Nanobody Variants Against a Ribonuclease P Protein

A phenylalanine sits on a helix beside a stretch of β-strand in the target, the protein component of ribonuclease P from Bacteroidia. The site also takes in nearby loops and a helix bearing lysine and arginine. The binder was a 116-residue nanobody, numbered sequentially rather than by an antibody scheme. All structures and binding changes described here were predicted by computation, not observed in experiments.

Target sequence: MEKTLPTFDIQNRRFTLKKEERLRSKIIINKLFSEGESFLSYPLKIVYLNTKLPVKNKVQVGFSVSKKSFKNAVKRNLLKRRMKEAYRLNKHTLLETGADTQWAIFIIFIGKEILDYKSIEQSMKKALLRCTKITLTEK

Starting binder: QVQLVESGGGLVQPGGRLRLSCAASGFTGPPRNMQWYRQSPGTERELVAAIDFKVNTLDYGDSVKGRFTISRDNAKTTVYLEMNSLKPEDTATYYCSALYGPGDYWGRGTQVTVSS

At the start, the binder's third complementarity-determining loop (CDR3) lay against target F33, S38 to L40 and K45. CDR1 also met the strand at S38, CDR2 reached toward target R130 and E138, and the framework touched target Y42 and K112. Each variant was made from the best design so far and compared with it.

Variant 1. The changes were R to N at position 32 and N to S at 33 in CDR1, with K to R at 54 and V to L at 55 in CDR2. Binder R32 had met target Y48, I134 and E138, while binder N33 touched target S38 and F39. Binder K54 had paired with target E138, and binder V55 lay against target K133. With these changes, the binder was predicted to bind more avidly, and all were kept. The new N32 hydrogen-bonded to target E37 and the S38 backbone, while S33 made no lasting contact. The new R54 formed a salt bridge with target E37 and a hydrogen bond to Y48, and the new L55 rested on target R130. Polar contacts moving toward the strand may have helped, but no single change can take the credit.

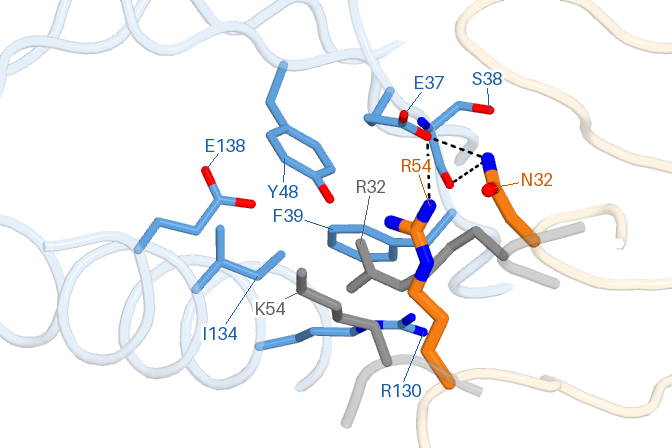
R to N at position 32 and K to R at 54 near target E37, Y48 and E138, with old side chains gray, new ones orange and target residues blue. These views use one predicted model apiece and draw its polar contacts as dashes; some don't hold up in repeat predictions, and the text doesn't count them.

Variant 2. In CDR3, P became A at position 102 and D became T at 104. The proline had touched target F33, S34 and G36, and the aspartate had formed a salt bridge with target K45. Against the best design so far, this variant won on predicted affinity and was carried forward. The alanine kept the F33 contact and a backbone hydrogen bond to K45, while the threonine also hydrogen-bonded to K45. Unlike proline, alanine has a backbone NH, and a new backbone hydrogen bond to target G36 appeared. That plausibly helped, although the changes were not tested separately.

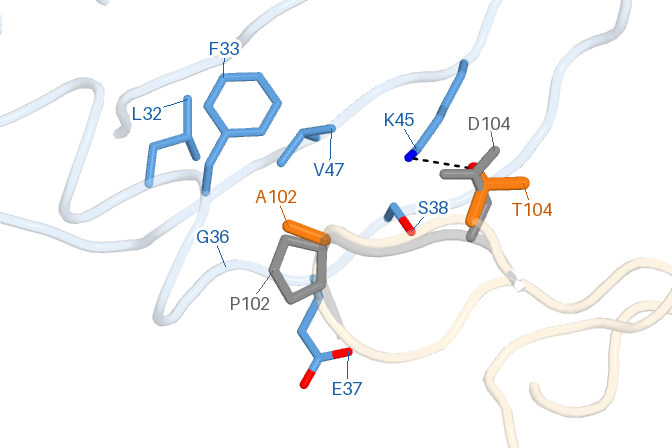
P to A at position 102 and D to T at 104, with target F33, G36 and K45.

Variant 3. The change was A to T at position 102, where the methyl group had touched target F33. Affinity was estimated to be far lower than that of the best design so far. Threonine hydrogen-bonded to the target F33 backbone and reached E37 and V47, but the backbone bond to G36 disappeared. The extra bulk probably kept the loop from seating properly.

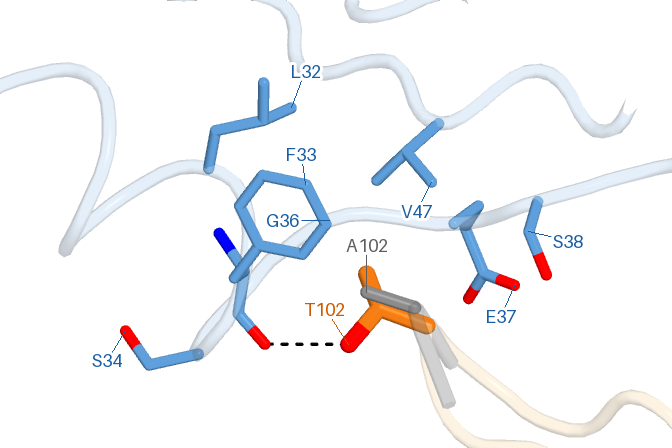
A to T at position 102, with target F33, G36 and V47.

Variant 4. G became N at position 103, a CDR3 residue that had only grazed target S38 and K45. When this change was applied, binding was expected to remain about the same, so glycine was retained. Asparagine merely brushed those residues and target F33, apparently adding little and disturbing little.

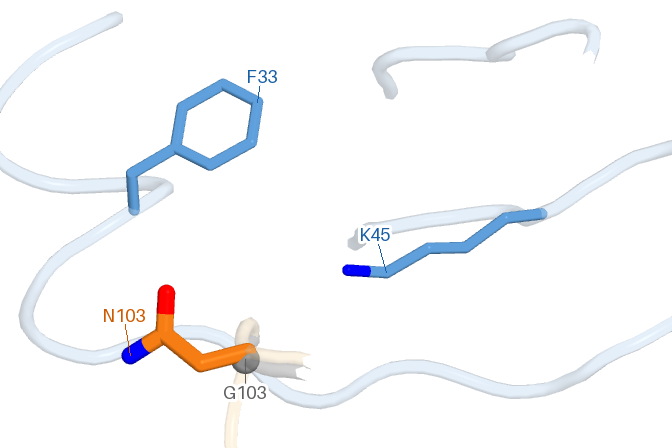
G to N at position 103, with target F33 and K45.

Variant 5. The changes were L to H at position 99 and G to Y at 103. The CDR3 leucine had lain across target S38, F39, L40 and K45, while the glycine hardly met the target. The pair greatly weakened predicted binding, and the binder could not be placed reliably. Polar histidine may have suited leucine's largely nonpolar patch poorly, or tyrosine may have crowded the loop.

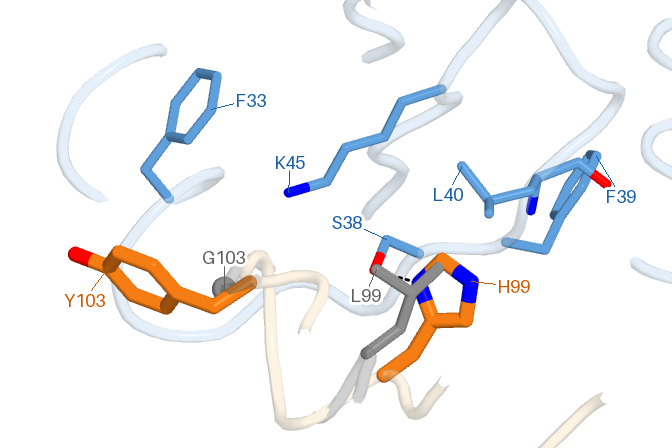
L to H at position 99 and G to Y at 103, with target F33, F39, L40 and K45.

Variant 6. L became W at position 99 and A became I at 102, replacing the side chains that had covered target F39, L40 and F33. Following these changes, the modelled complex showed severely impaired binding. No dependable arrangement emerged. Both replacements were hydrophobic but larger, suggesting that one or both did not fit.

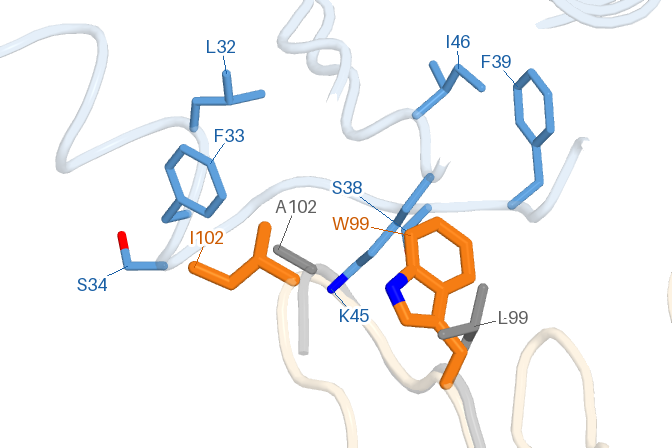
L to W at position 99 and A to I at 102, overlaid on the earlier design's pose near target F33, S38 and F39.

Variant 7. The change was L to I at position 58, a CDR2 residue without lasting target contact. With isoleucine there, the binder was predicted to bind more avidly, and this became the best design so far. The new residue also stayed clear of the target, but binder L55 gained contact with target I134. The branched side chain may have adjusted CDR2 indirectly, though the contacts do not establish the cause.

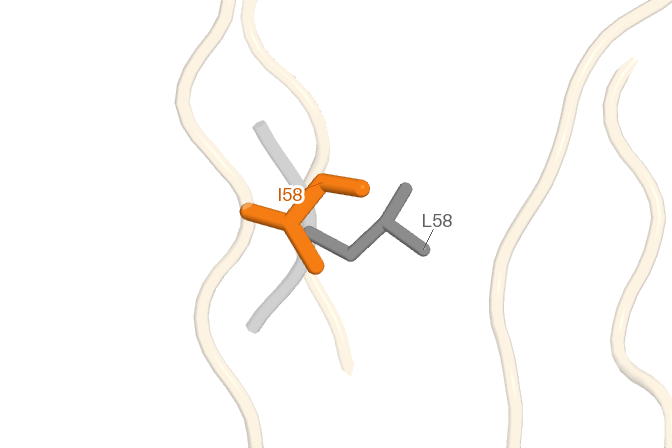
L to I at position 58, with no target residue near enough to be drawn.

Variant 8. A became M at position 102, where alanine had nestled beside target F33 and G36. Against the best design so far, this variant lost heavily on predicted affinity. Methionine reached target V47, but the G36 backbone bond was lost and the binder shifted. Binder L55 left target R130, and the framework contacts rearranged. Even a flexible side chain seemed too large here.

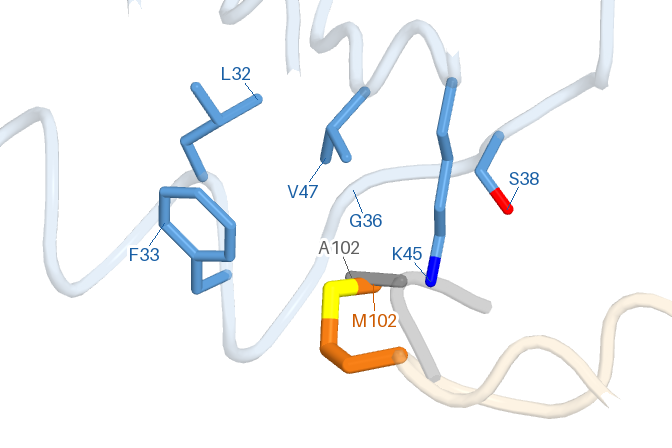
A to M at position 102, with target F33, G36 and V47.

Variant 9. The changes were N to K at position 32, R to L at 54, G to K at 101 and A to L at 102. The old residues had hydrogen-bonded to target E37, Y48, S38 and G36, respectively. Affinity was estimated to be much lower than that of the best design so far, and the binding geometry was uncertain. Leucine could not replace arginine's side-chain hydrogen bond, and CDR3 may have been crowded, but the effects could not be separated.

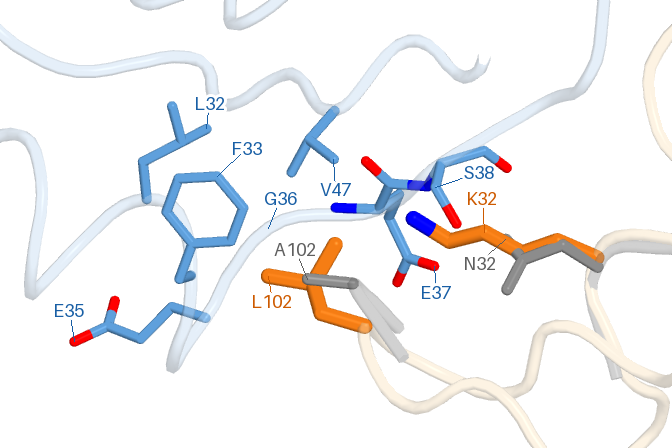
A to L at position 102 and N to K at 32, overlaid on the earlier design's pose near target F33, G36 and E37.

Variant 10. The changes were P to R at position 30, L to F at 55, A to P at 102 and T to D at 104. The CDR1 proline had made no lasting contact, and the leucine had touched target R130 and I134. The alanine and threonine had bonded to target G36 and K45. When these changes were applied, binding was expected to weaken sharply. Arginine found no steady partner, phenylalanine additionally reached target F39, and aspartate restored the K45 salt bridge. However, the G36 backbone bond vanished, and binder Y37 left target Y42. Undoing variant 2 probably accounted for part of the loss.

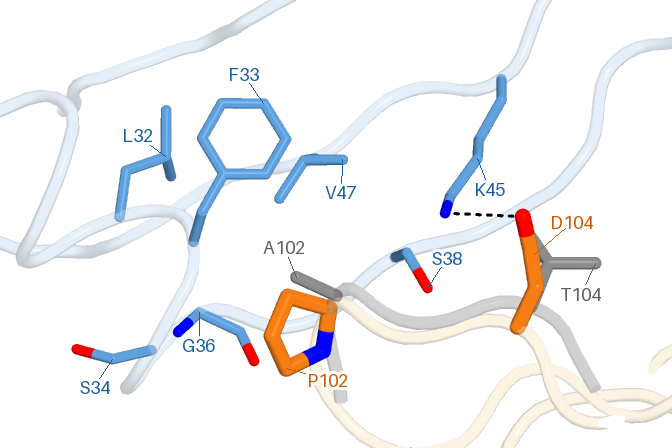
A to P at position 102 and T to D at 104, with target F33, G36 and K45.

Variant 11. R became Q at position 54 and T became V at 104. The old side chains had hydrogen-bonded to target Y48 and K45, respectively. The pair greatly weakened predicted binding and left the binder's placement unresolved. Glutamine is shorter than arginine and valine lacks a hydroxyl, so either bond could have been lost.

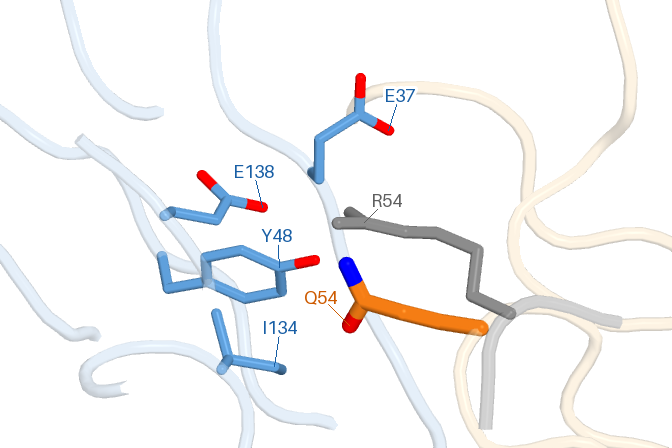
R to Q at position 54, overlaid on the earlier design's pose near target E37 and Y48.

Variant 12. The change was A to Y at position 102, whose backbone had bonded to target G36 and K45. Following it, the computed complex showed far poorer binding, with no trustworthy geometry. As with threonine and methionine, limited room beside target F33 was the likely reason.

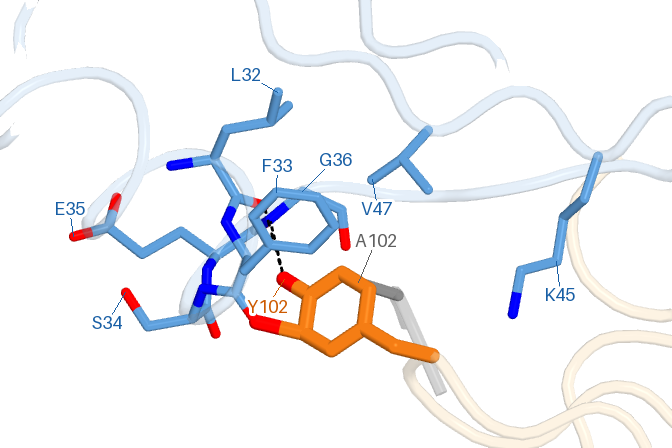
A to Y at position 102, with target F33, G36 and K45.

Variant 13. T became V at position 104, this time alone, replacing a hydrogen-bond partner of target K45. With valine, the binder was predicted to bind far less avidly. No reliable complex was obtained. Since the two side chains are similar in shape, the lysine probably needed an oxygen partner, which aspartate had also supplied. This change alone could have explained variant 11.

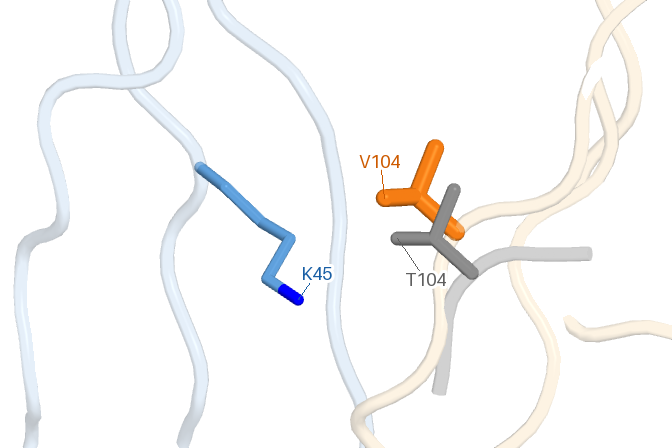
T to V at position 104, with target K45.

Variant 14. The change was L to W at position 55, where leucine had rested on target R130 and I134. Against the best design so far, this variant lost by a wide margin on predicted affinity. Tryptophan touched the same residues. Binder E46 gained a salt bridge with target K112, while binder Y37 left target Y42. The large ring may have tilted the binder, although these contacts hardly explain so large a loss.

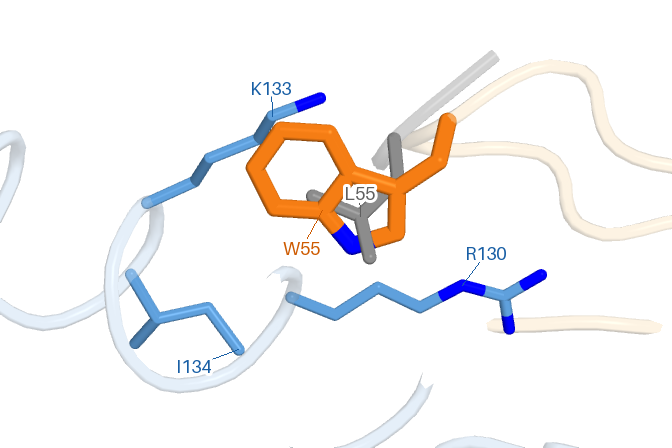
L to W at position 55, with target R130, K133 and I134.

Variant 15. In CDR2, A became K at position 50 and T became S at 57. The old residues had only skimmed target L40 and R130, respectively. Affinity was estimated to be far below that of the best design so far, and no convincing placement was found. A long, charged lysine beside nonpolar L40 seemed the likelier cause, but it was not tested alone.

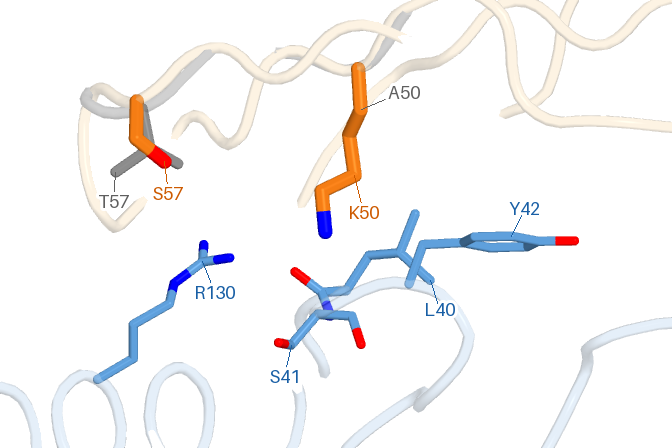
A to K at position 50 and T to S at 57, overlaid on the earlier design's pose near target L40, Y42 and R130.

Variant 16. The changes were L to Q at position 99 and A to L at 102, whose old residues had spanned target S38 to L40, K45, F33 and G36. When both were applied, binding was expected to weaken greatly. Glutamine stayed on the strand but lost K45, the new leucine lacked the G36 backbone bond, and framework contacts rearranged. Added polarity at 99 and bulk at 102 may both have contributed.

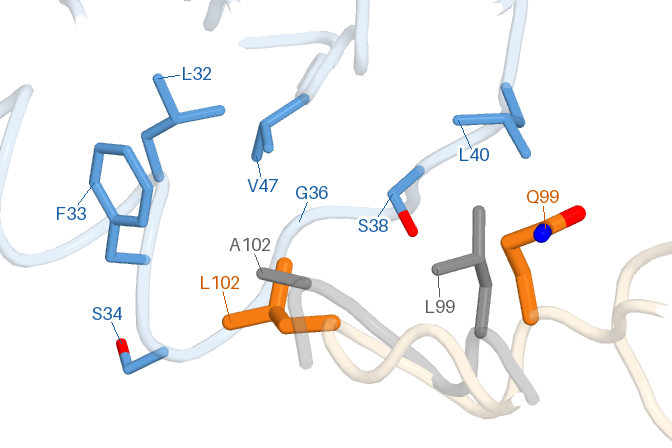
A to L at position 102 and L to Q at 99, with target F33, G36, S38 and L40.

Variant 17. R became K at position 54 and G became Y at 103. The arginine had hydrogen-bonded to target Y48, and the glycine had lain at the edge of the interface. The pair sharply weakened predicted binding. Lysine formed a salt bridge with target E37 but no bond to Y48, while tyrosine scarcely met the target. Either the lost bond or a loop strained by tyrosine could have been responsible.

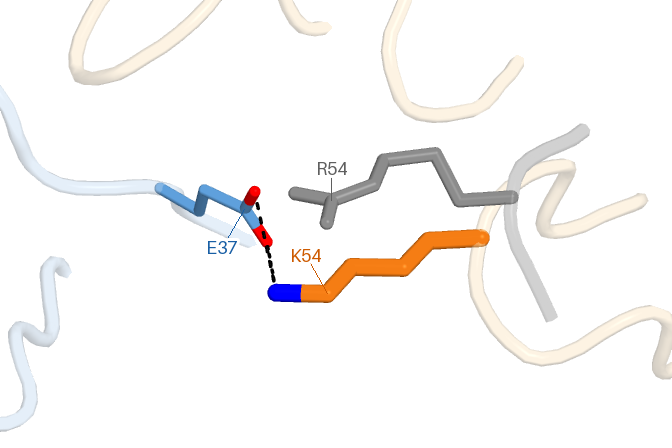
R to K at position 54 near target E37, with the old binder overlaid on the new pose.

Variant 18. The changes were D to K at position 52 in CDR2 and G to S at 101 in CDR3. The aspartate had grazed target F39, and the glycine backbone had hydrogen-bonded to target S38. Following these changes, the modelled complex showed much poorer binding and no settled arrangement. Serine may have disturbed the backbone pairing, or the charge reversal may have been unfavorable near the target's basic helix.

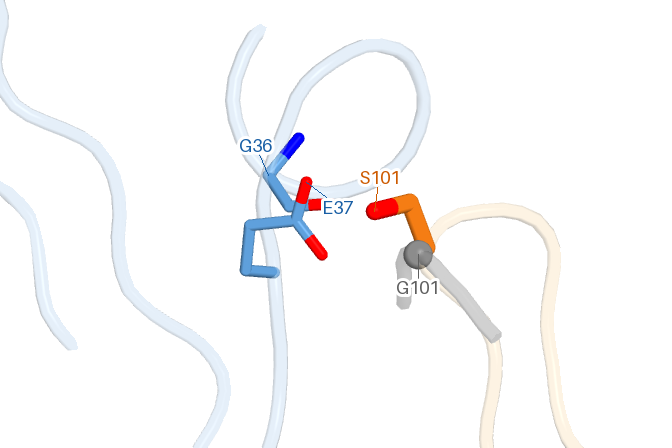
G to S at position 101, overlaid on the earlier design's pose near target G36 and E37.

The best design overall was variant 7, which also carried the changes from variants 1 and 2. It was predicted to bind far better than the starting nanobody, with a confidently modelled interface.

Final binder: QVQLVESGGGLVQPGGRLRLSCAASGFTGPPNSMQWYRQSPGTERELVAAIDFRLNTIDYGDSVKGRFTISRDNAKTTVYLEMNSLKPEDTATYYCSALYGAGTYWGRGTQVTVSS

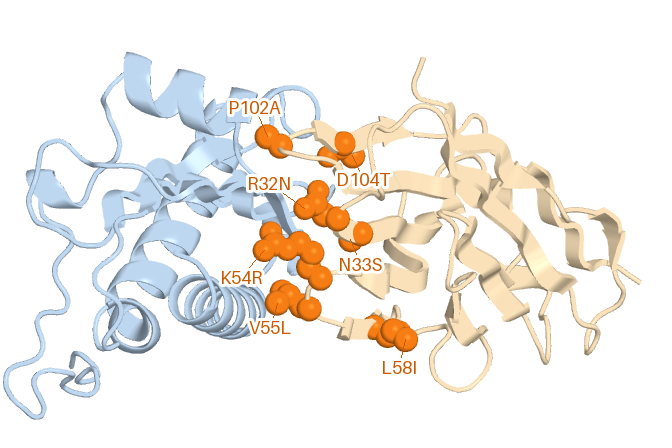
The final complex, with the target pale blue, the binder pale orange and side chains that differ from the start as orange spheres.

The predictions favored a compact CDR3 whose backbone bonded to the target, through G101 to target S38 and through A102 to target G36 and K45. The clearest preferences were for a small residue with a free backbone NH at binder position 102, beside target F33, and an oxygen-bearing side chain at 104 for target K45. Leucine at 99 covered the target strand, although its replacements were tested only in combination.

Around this core, the favored design placed N32 at target E37, R54 at target Y48 and a medium-sized hydrophobic residue at 55 against target R130 and I134, with isoleucine at 58 helping indirectly. Binder Q35 met target L40, binder Y37 and L47 met target Y42, and binder E44 met target K112. The predictions argued against enlarging position 102, removing the hydroxyl at 104 or placing tryptophan at 55, and extra contacts generally did not compensate when the backbone bond to target G36 was lost.